Side-chain swaps in a minibinder against a cyanobacterial cytochrome c

Our target was a class I cytochrome c from Cyanobacteriota: MISLKNLKKNLTAFLLILTLAFVEIATNSQIAIADTATNPATAAEVFTANCAGCHINGSNIIRRGKNLKQKALKKYGMDSIANISNLVTNGKGIMPAYKNRLSEQQIIDVSAYVLSQAETDWK

We started from this helical minibinder of 91 residues: SEKEKEVAKKFIEMMKIMGQPEALEKVSEEELEEIGKSMIEYFKEQKEKGATEEELLGLFLGPFINQRPEATEEEKEKFISLFKEIMSLVA

Modelled complex:
Amino acid sequence: MISLKNLKKNLTAFLLILTLAFVEIATNSQIAIADTATNPATAAEVFTANCAGCHINGSNIIRRGKNLKQKALKKYGMDSIANISNLVTNGKGIMPAYKNRLSEQQIIDVSAYVLSQAETDWK
Amino acid sequence: SEKEKEVAKKFIEMMKIMGQPEALEKVSEEELEEIGKSMIEYFKEQKEKGATEEELLGLFLGPFINQRPEATEEEKEKFISLFKEIMSLVA
């Protein structure tokens, strides 16, 4: 004797199965989304959030001569992604280390951003 | 000068609240003067160009909030208070 209640329960169970399958797809997409969600923010966003407090417009408010303009970068041997990345990773003096705050890719990207901005005098 | 060192000390306190590493705990007196001199010159130049104190605060407050979204209201109030003290010393 199949009651209307049993038919509704089967339909509800079918819908729950569909939602569970959708959750599994979302979970797998969440693994892919987590890879996407752990993708680095744009270099400009990283710079704004982490660097601009001291380095706004390519300045250096605590050591004005060691700024991020092309002349200073060349003078201090900071006119390469590798050297900027090493400095950002390890820090120096009052400039903090970012190895535990930014991913390696974010550090590389923000270093390239600094060089790119220096070419246009931070315009 | 003592003013330059005081500015630098307050800024270092701001950086500590922002979650910067303990490497800032040992800064020589000469380094404090250099930092303070640089900061005073920067803020004076920005004010001469028409920057408001609120705009200058925003340069530090934005990064602070992004770095420490869990920061307490007491930490935020102290951070702002230190900045206002710096602006008073620069004035």
């Amino acid at each position: 004797m199949i009651s209307l209640k049993n038919l509704k329960k089967n339909l509800t169970a079918f819908l729950l199965i569909l939602t569970l399958a959708f959750v599994e797809i979302a979970t797998n997409s969440q693994i892919a989304i987590a890879d996407t969600a752990t993708n680095p923010a744009t270099a400009a966003e990283v710079f704004t959030a982490n660097c601009a407090g001291c380095h706004i417009n390519g300045s250096n408010i605590i050591r004005r001569g060691k700024n991020l303009k092309q002349k200073a970068l060349k003078k201090y041997g900071m006119d390469s992604i590798a050297n900027i990345s090493n400095l950002v990773t390890n820090g120096k003096g009052i400039m903090p280390a970012y190895k535990n705050r930014l991913s390696e890719q974010q550090i590389i990207d923000v270093s390239a951003y600094v060089l790119s901005q220096a070419e246009t005098d931070w315009k | 000068s003592e003013k330059e060192k005081e500015v630098a000390k307050k800024f270092i306190e701001m950086m500590k609240i922002m979650g910067q590493p303990e490497a800032l705990e040992k800064v020589s007196e000469e380094e404090l003067e250099e930092i303070g001199k640089s900061m005073i010159e920067y803020f004076k130049e920005q004010k001469e160009k028409g920057a408001t104190e609120e705009e200058l605060l925003g340069l530090f407050l934005g990064p602070f909030i992004n770095q420490r979204p869990e920061a307490t209201e007491e930490e935020k109030e102290k951070f702002i208070s230190l900045f206002k003290e710096i602006m008073s010393l620069v004035a």

All the structures and binding effects that follow were predicted by computation, and none was measured.

Let's begin with the site, which lay mostly on target loops. The binder's second helix sat against target Ile56, Ile61 and Ile62 and formed salt bridges with Arg63 and Arg64. Its first helix and the following loop reached target Ile94, Pro96 and Arg101, while its third helix rested on target Ala49. A script chose the swaps, and each trial was compared with the best design so far, which I'll call the baseline.

The first trial combined I40R, A51I and E55Q, at binder positions that had no lasting contact with the target. Once these swaps were made, the predicted interaction stayed about the same, so the baseline stood. The new side chains made no steady contact either, which probably explains why so little changed.

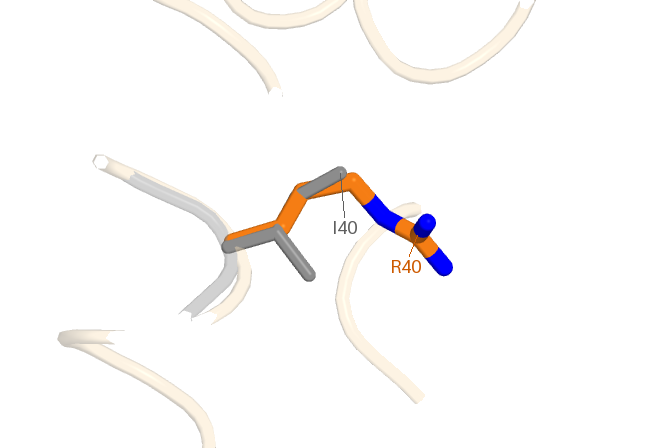
I40R, with the old binder overlaid on the new pose, has its old side chain gray and its new one orange; target residues, blue in the close-ups, are too distant to appear here. Only one of the repeated predictions is pictured each time, with dashes for its possible hydrogen bonds; the discussion ignores those that don't recur across predictions.

The second trial made P63A and Q67L in the third helix. Binder Pro63 had rested on target Ala49, and binder Gln67 had only grazed target Asn50 and Arg101. The pair was predicted to leave the binder holding far more tightly, and it became the baseline. Ala63 now met target Asn50, while Leu67 lay against target Pro96, Tyr98 and Arg101, with a backbone hydrogen bond to that arginine. Leucine plausibly suited the rings and the arginine's hydrocarbon stem, and losing proline may have let the helix settle. Contacts shifted elsewhere too, and neither swap can take the credit alone.

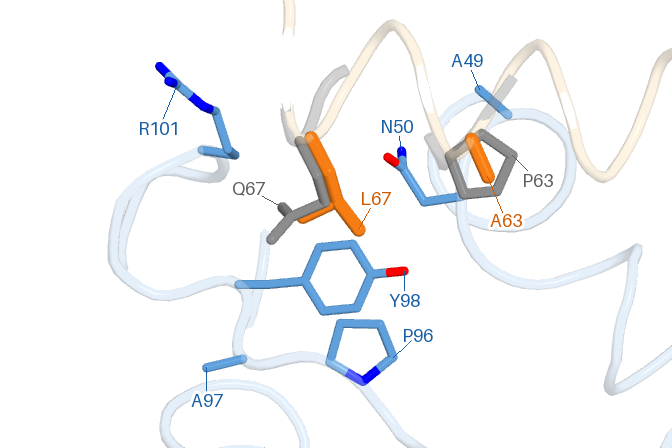
Q67L and P63A are overlaid on the new pose beside target Ala49, Asn50, Pro96, Tyr98 and Arg101.

Next came M15Q, Y42F and L67Q. Binder Met15 had touched target Ile94 and Pro96, binder Tyr42 had hydrogen-bonded to the target backbone at Ala52 and Gly53, and Leu67 had the contacts just described. Predicted binding by this variant trailed the baseline's by a wide margin. No reliable bound arrangement emerged, so there were no new contacts to inspect. Losing the tyrosine hydroxyl and two nonpolar side chains could all have contributed.

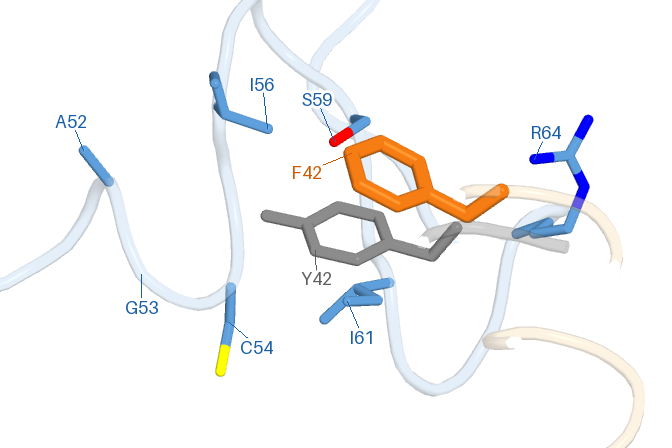
Y42F is shown among target Ala52, Gly53, Ile56 and Ile61.

The fourth trial paired A23L with E45S. Binder Ala23 had sat against target Gly93, and binder Glu45 had formed a salt bridge with target Arg64. Once both were swapped, the modelled interaction was severely undermined, and the binder's placement became uncertain. Leucine may have been too large so near the target backbone, and serine could not supply the charge.

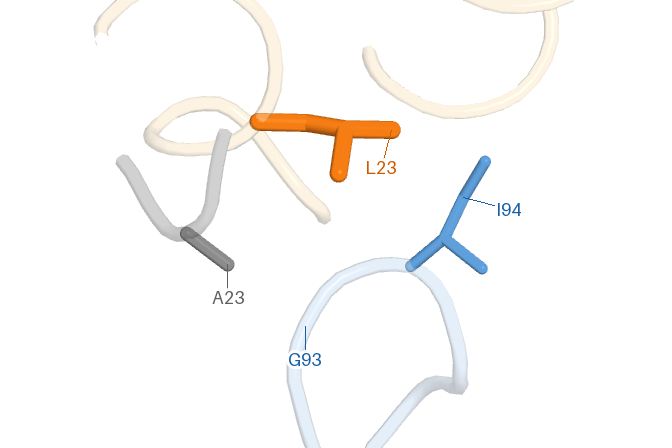
A23L is shown beside target Gly93 and Ile94.

The fifth trial brought E41Q, F43L and E70D. The binder's two glutamates had paired with target Arg64 and Arg101 respectively, and its phenylalanine had touched target Ile61. In the prediction, these swaps left it binding far less tightly, with no clear position on the target. A neutralized charge, a missing ring and a shorter acid were all possible causes.

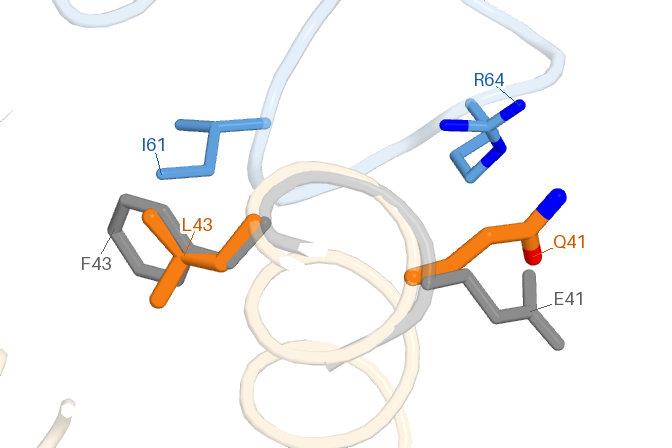
E41Q and F43L are laid onto the earlier pose near target Ile61 and Arg64.

The sixth trial was A63E alone, where the binder's alanine had nestled against target Asn50. Computed binding fell far behind the baseline's, and no dependable complex formed. I would infer that a spot that accommodated a methyl group had trouble with a longer, charged side chain.

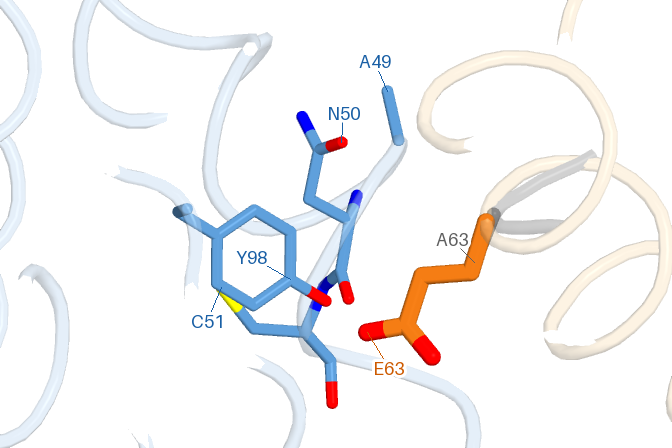
A63E is laid onto the earlier pose near target Ala49, Asn50, Cys51 and Tyr98.

Then came L24V, Q46W and N66Q. In that order, the old binder residues had touched target Ile94, touched target Ile56 and hydrogen-bonded to the backbone of target Ala49. With these swaps made, the predicted interaction was greatly weakened. Without a trustworthy structure, I can only suggest that valine fell short, tryptophan crowded its neighbours, or glutamine carried the amide past its partner.

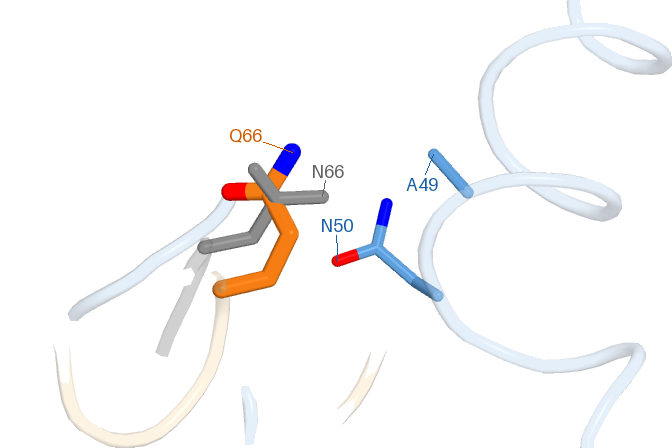
N66Q is shown beside target Ala49 and Asn50.

The eighth trial joined L24M and S38R. Binder Leu24 had leaned on target Ile94, while binder Ser38 had touched target Ile62 and hydrogen-bonded to the backbone of Ile61. The pair was expected to leave binding far looser, and it gave no settled complex. Arginine may not have fitted where serine approached the loop so closely, although the methionine could also have mattered.

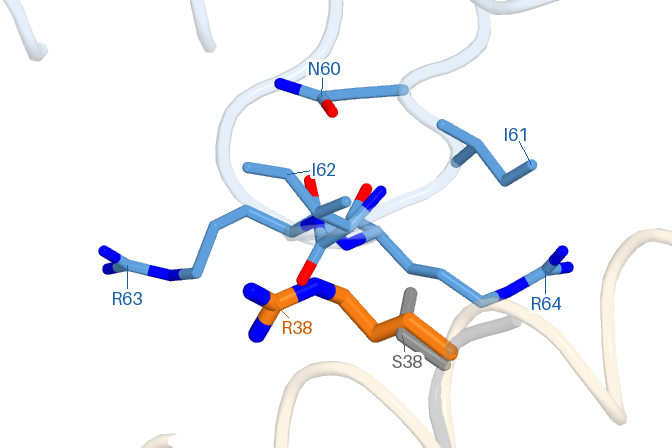
S38R is laid onto the earlier pose along the target loop from Asn60 to Arg64.

The ninth trial made S38Y, M39Y and L59M. Binder Ser38 and Met39 had both hydrogen-bonded to the backbone of target Ile61, and binder Leu59 had covered target Ala52 and Gly53. Modelled binding lagged far behind the baseline's, with the placement unresolved. Two adjacent tyrosines might have pushed the helix away from the loop.

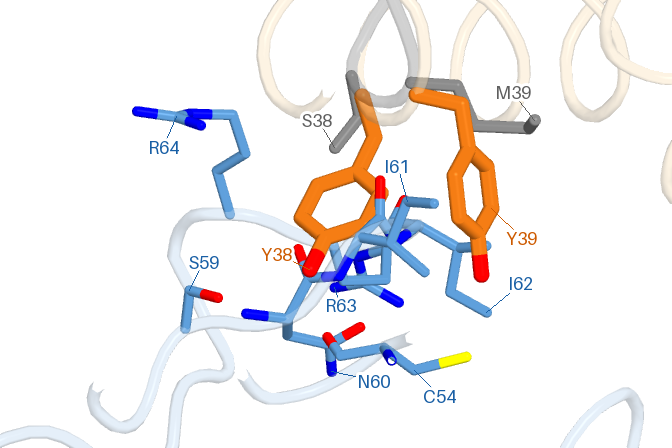
S38Y and M39Y are laid onto the earlier pose near target Cys54 and Ser59 through Arg64.

The tenth trial combined E34Q, E41I and L67E. Binder Glu34 had only brushed target Ile62, binder Glu41 had paired with target Arg64, and binder Leu67 had covered target Pro96, Tyr98 and Arg101. Once these were replaced, the computed interaction was badly undermined, leaving no credible arrangement. Glutamate was probably a poor substitute for leucine's nonpolar surface, even near an arginine, and a salt bridge was removed at the same time.

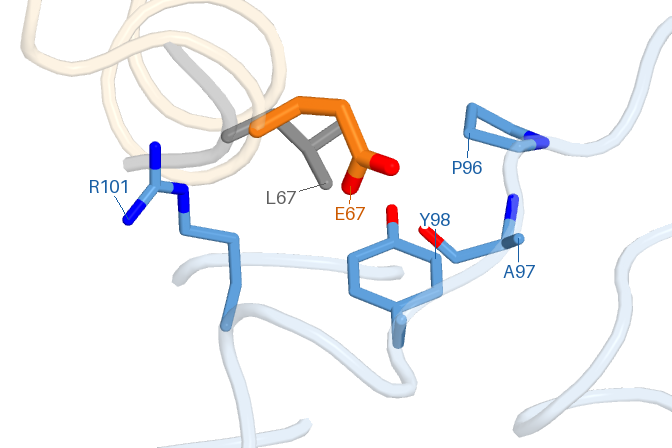
L67E is laid onto the earlier pose beside target Pro96, Ala97, Tyr98 and Arg101.

The eleventh trial was F60Y, at a binder ring that had pressed against target Gly53, Cys54 and Ile61. This swap was predicted to leave the binder far more weakly attached, without a definite position. Only a hydroxyl had been added, which suggests that this site lacked either the room or a hydrogen-bond partner for it.

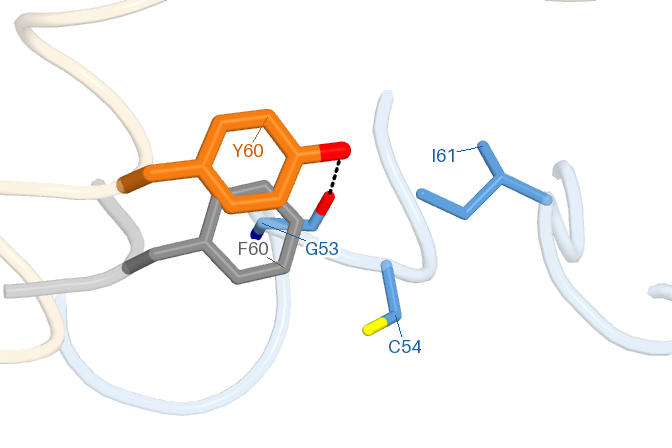
F60Y is shown with target Gly53, Cys54 and Ile61.

The twelfth trial, N66L, replaced the binder asparagine that had hydrogen-bonded to the backbone of target Ala49. Predicted binding trailed the baseline's badly, and the complex was uncertain. Leucine is similar in size but has no amide, so the lost hydrogen bond was a likely cause. The earlier glutamine variant hinted that reach mattered too, though it carried other swaps.

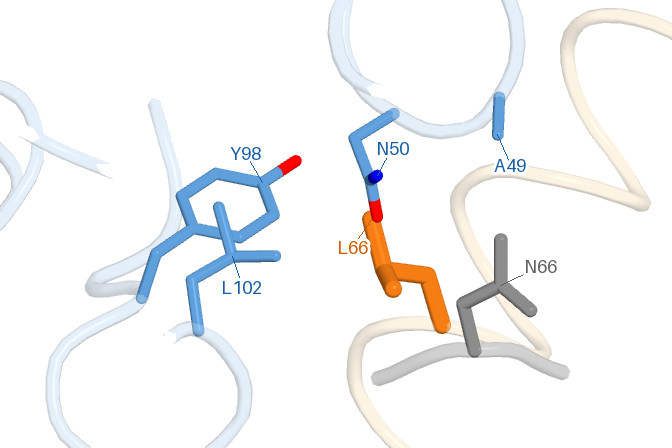
N66L is laid onto the earlier pose near target Ala49, Asn50, Tyr98 and Leu102.

Next were M15L and S38N. Binder Met15 had spanned target Ile94 and Pro96, and binder Ser38 had sat against target Ile61 and Ile62. With both swaps in place, the modelled interaction was sharply weakened, and no convincing fit appeared. Branched leucine may have fitted less well than flexible methionine, or even asparagine may have been too big for the serine's place.

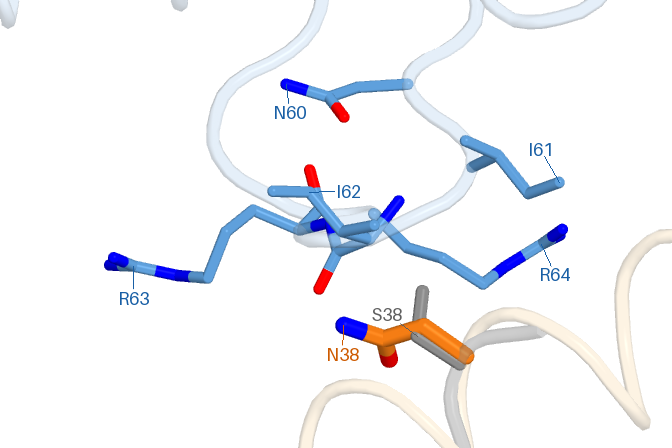
S38N is laid onto the earlier pose along target Asn60 through Arg64.

The fourteenth trial made L24I, M39H and L56I. Binder Leu24 had touched target Ile94, binder Met39 had lain on target Ile61, and binder Leu56 had no regular partner on the target. These swaps were computed to leave binding far less tight, with no reliable placement. Polar histidine may have suited target Ile61 poorly, or the new isoleucines may have disturbed local packing.

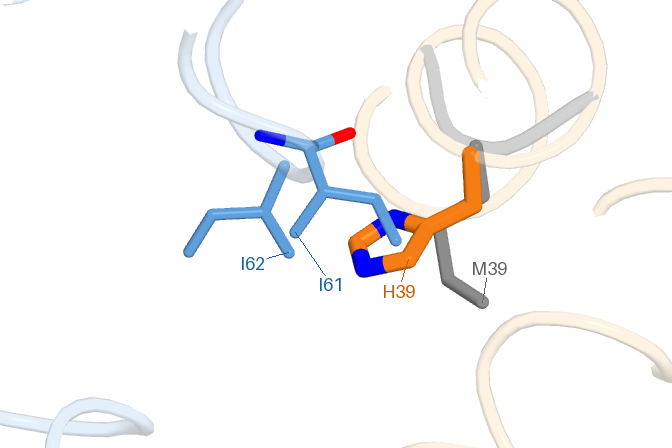
M39H is laid onto the earlier pose beside target Ile61 and Ile62.

The fifteenth trial was A51I alone, at a binder loop alanine with no steady target contact. Predicted binding surpassed that of the baseline, and the swap was carried forward. Ile51 now reached target Ile56, and binder Tyr42 gained a hydrogen bond to that residue's backbone, although binder Glu45 lost its salt bridge. The larger nonpolar side chain probably extended the hydrophobic contact. This same swap had made no such contact in the first trial, so its value apparently depended on the rest of the binder.

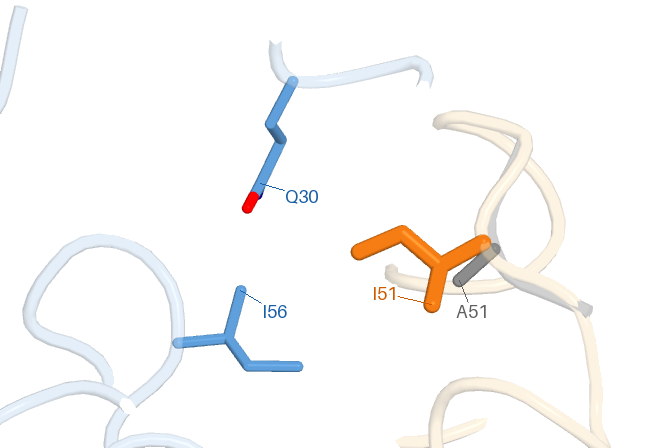
A51I is overlaid on the new pose near target Gln30 and Ile56.

The sixteenth trial combined I40R, E45D and M87L, none of whose old residues was by then in steady contact with the target. Once they were made, the predicted interaction was strengthened, and all three were kept. Binder Asp45 formed a salt bridge with target Arg64, while binder Arg40 and Leu87 stayed out of the interface. The restored bridge was a plausible reason, but it was never tested alone. Some contacts of binder Ala23 and Tyr42 were lost, and binder Lys49 came close to the like-charged target Lys69.

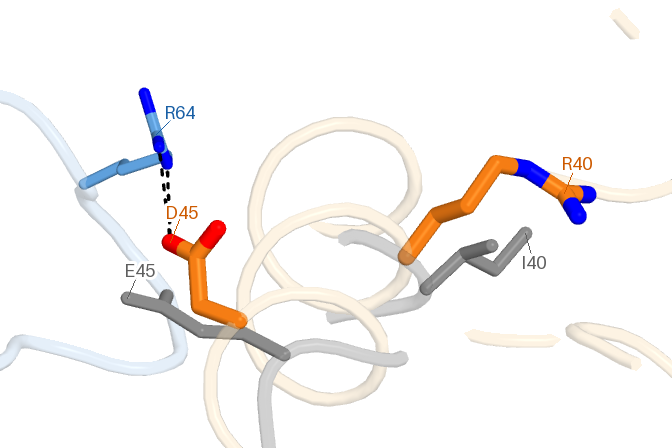
E45D and I40R are shown with target Arg64.

That variant was the best overall, carrying I40R, E45D, A51I, P63A, Q67L and M87L, and it was predicted to bind far better than the start. Here is its sequence: SEKEKEVAKKFIEMMKIMGQPEALEKVSEEELEEIGKSMREYFKDQKEKGITEEELLGLFLGAFINLRPEATEEEKEKFISLFKEILSLVA

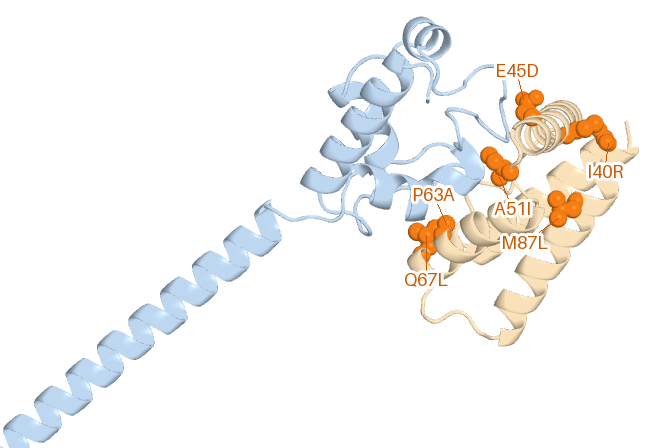
The whole final complex has the target in pale blue, the binder in pale orange and the side chains that differ from the start as orange spheres.

So what did this target want? The predictions favored nonpolar cover for its loop isoleucines: binder Phe11, Ile35, Met39, Phe43 and Phe60 around target Ile61 and Ile62, binder Ile51 on target Ile56, and binder Met15 and Leu24 on target Ile94. They favored a small alanine at binder position 63 together with leucine at 67, beside target Arg101. Binder Ser38, Tyr42 and Asn66 supplied hydrogen bonds to the target backbone, and an acid at binder position 45 met target Arg64.

The clearest things to avoid in the binder, each isolated by a single swap, were glutamate at 63, tyrosine at 60 and leucine at 66. Larger residues at 38 and polar ones at 67 were also disfavored in the predictions, but those lessons were less certain because other swaps always came with them.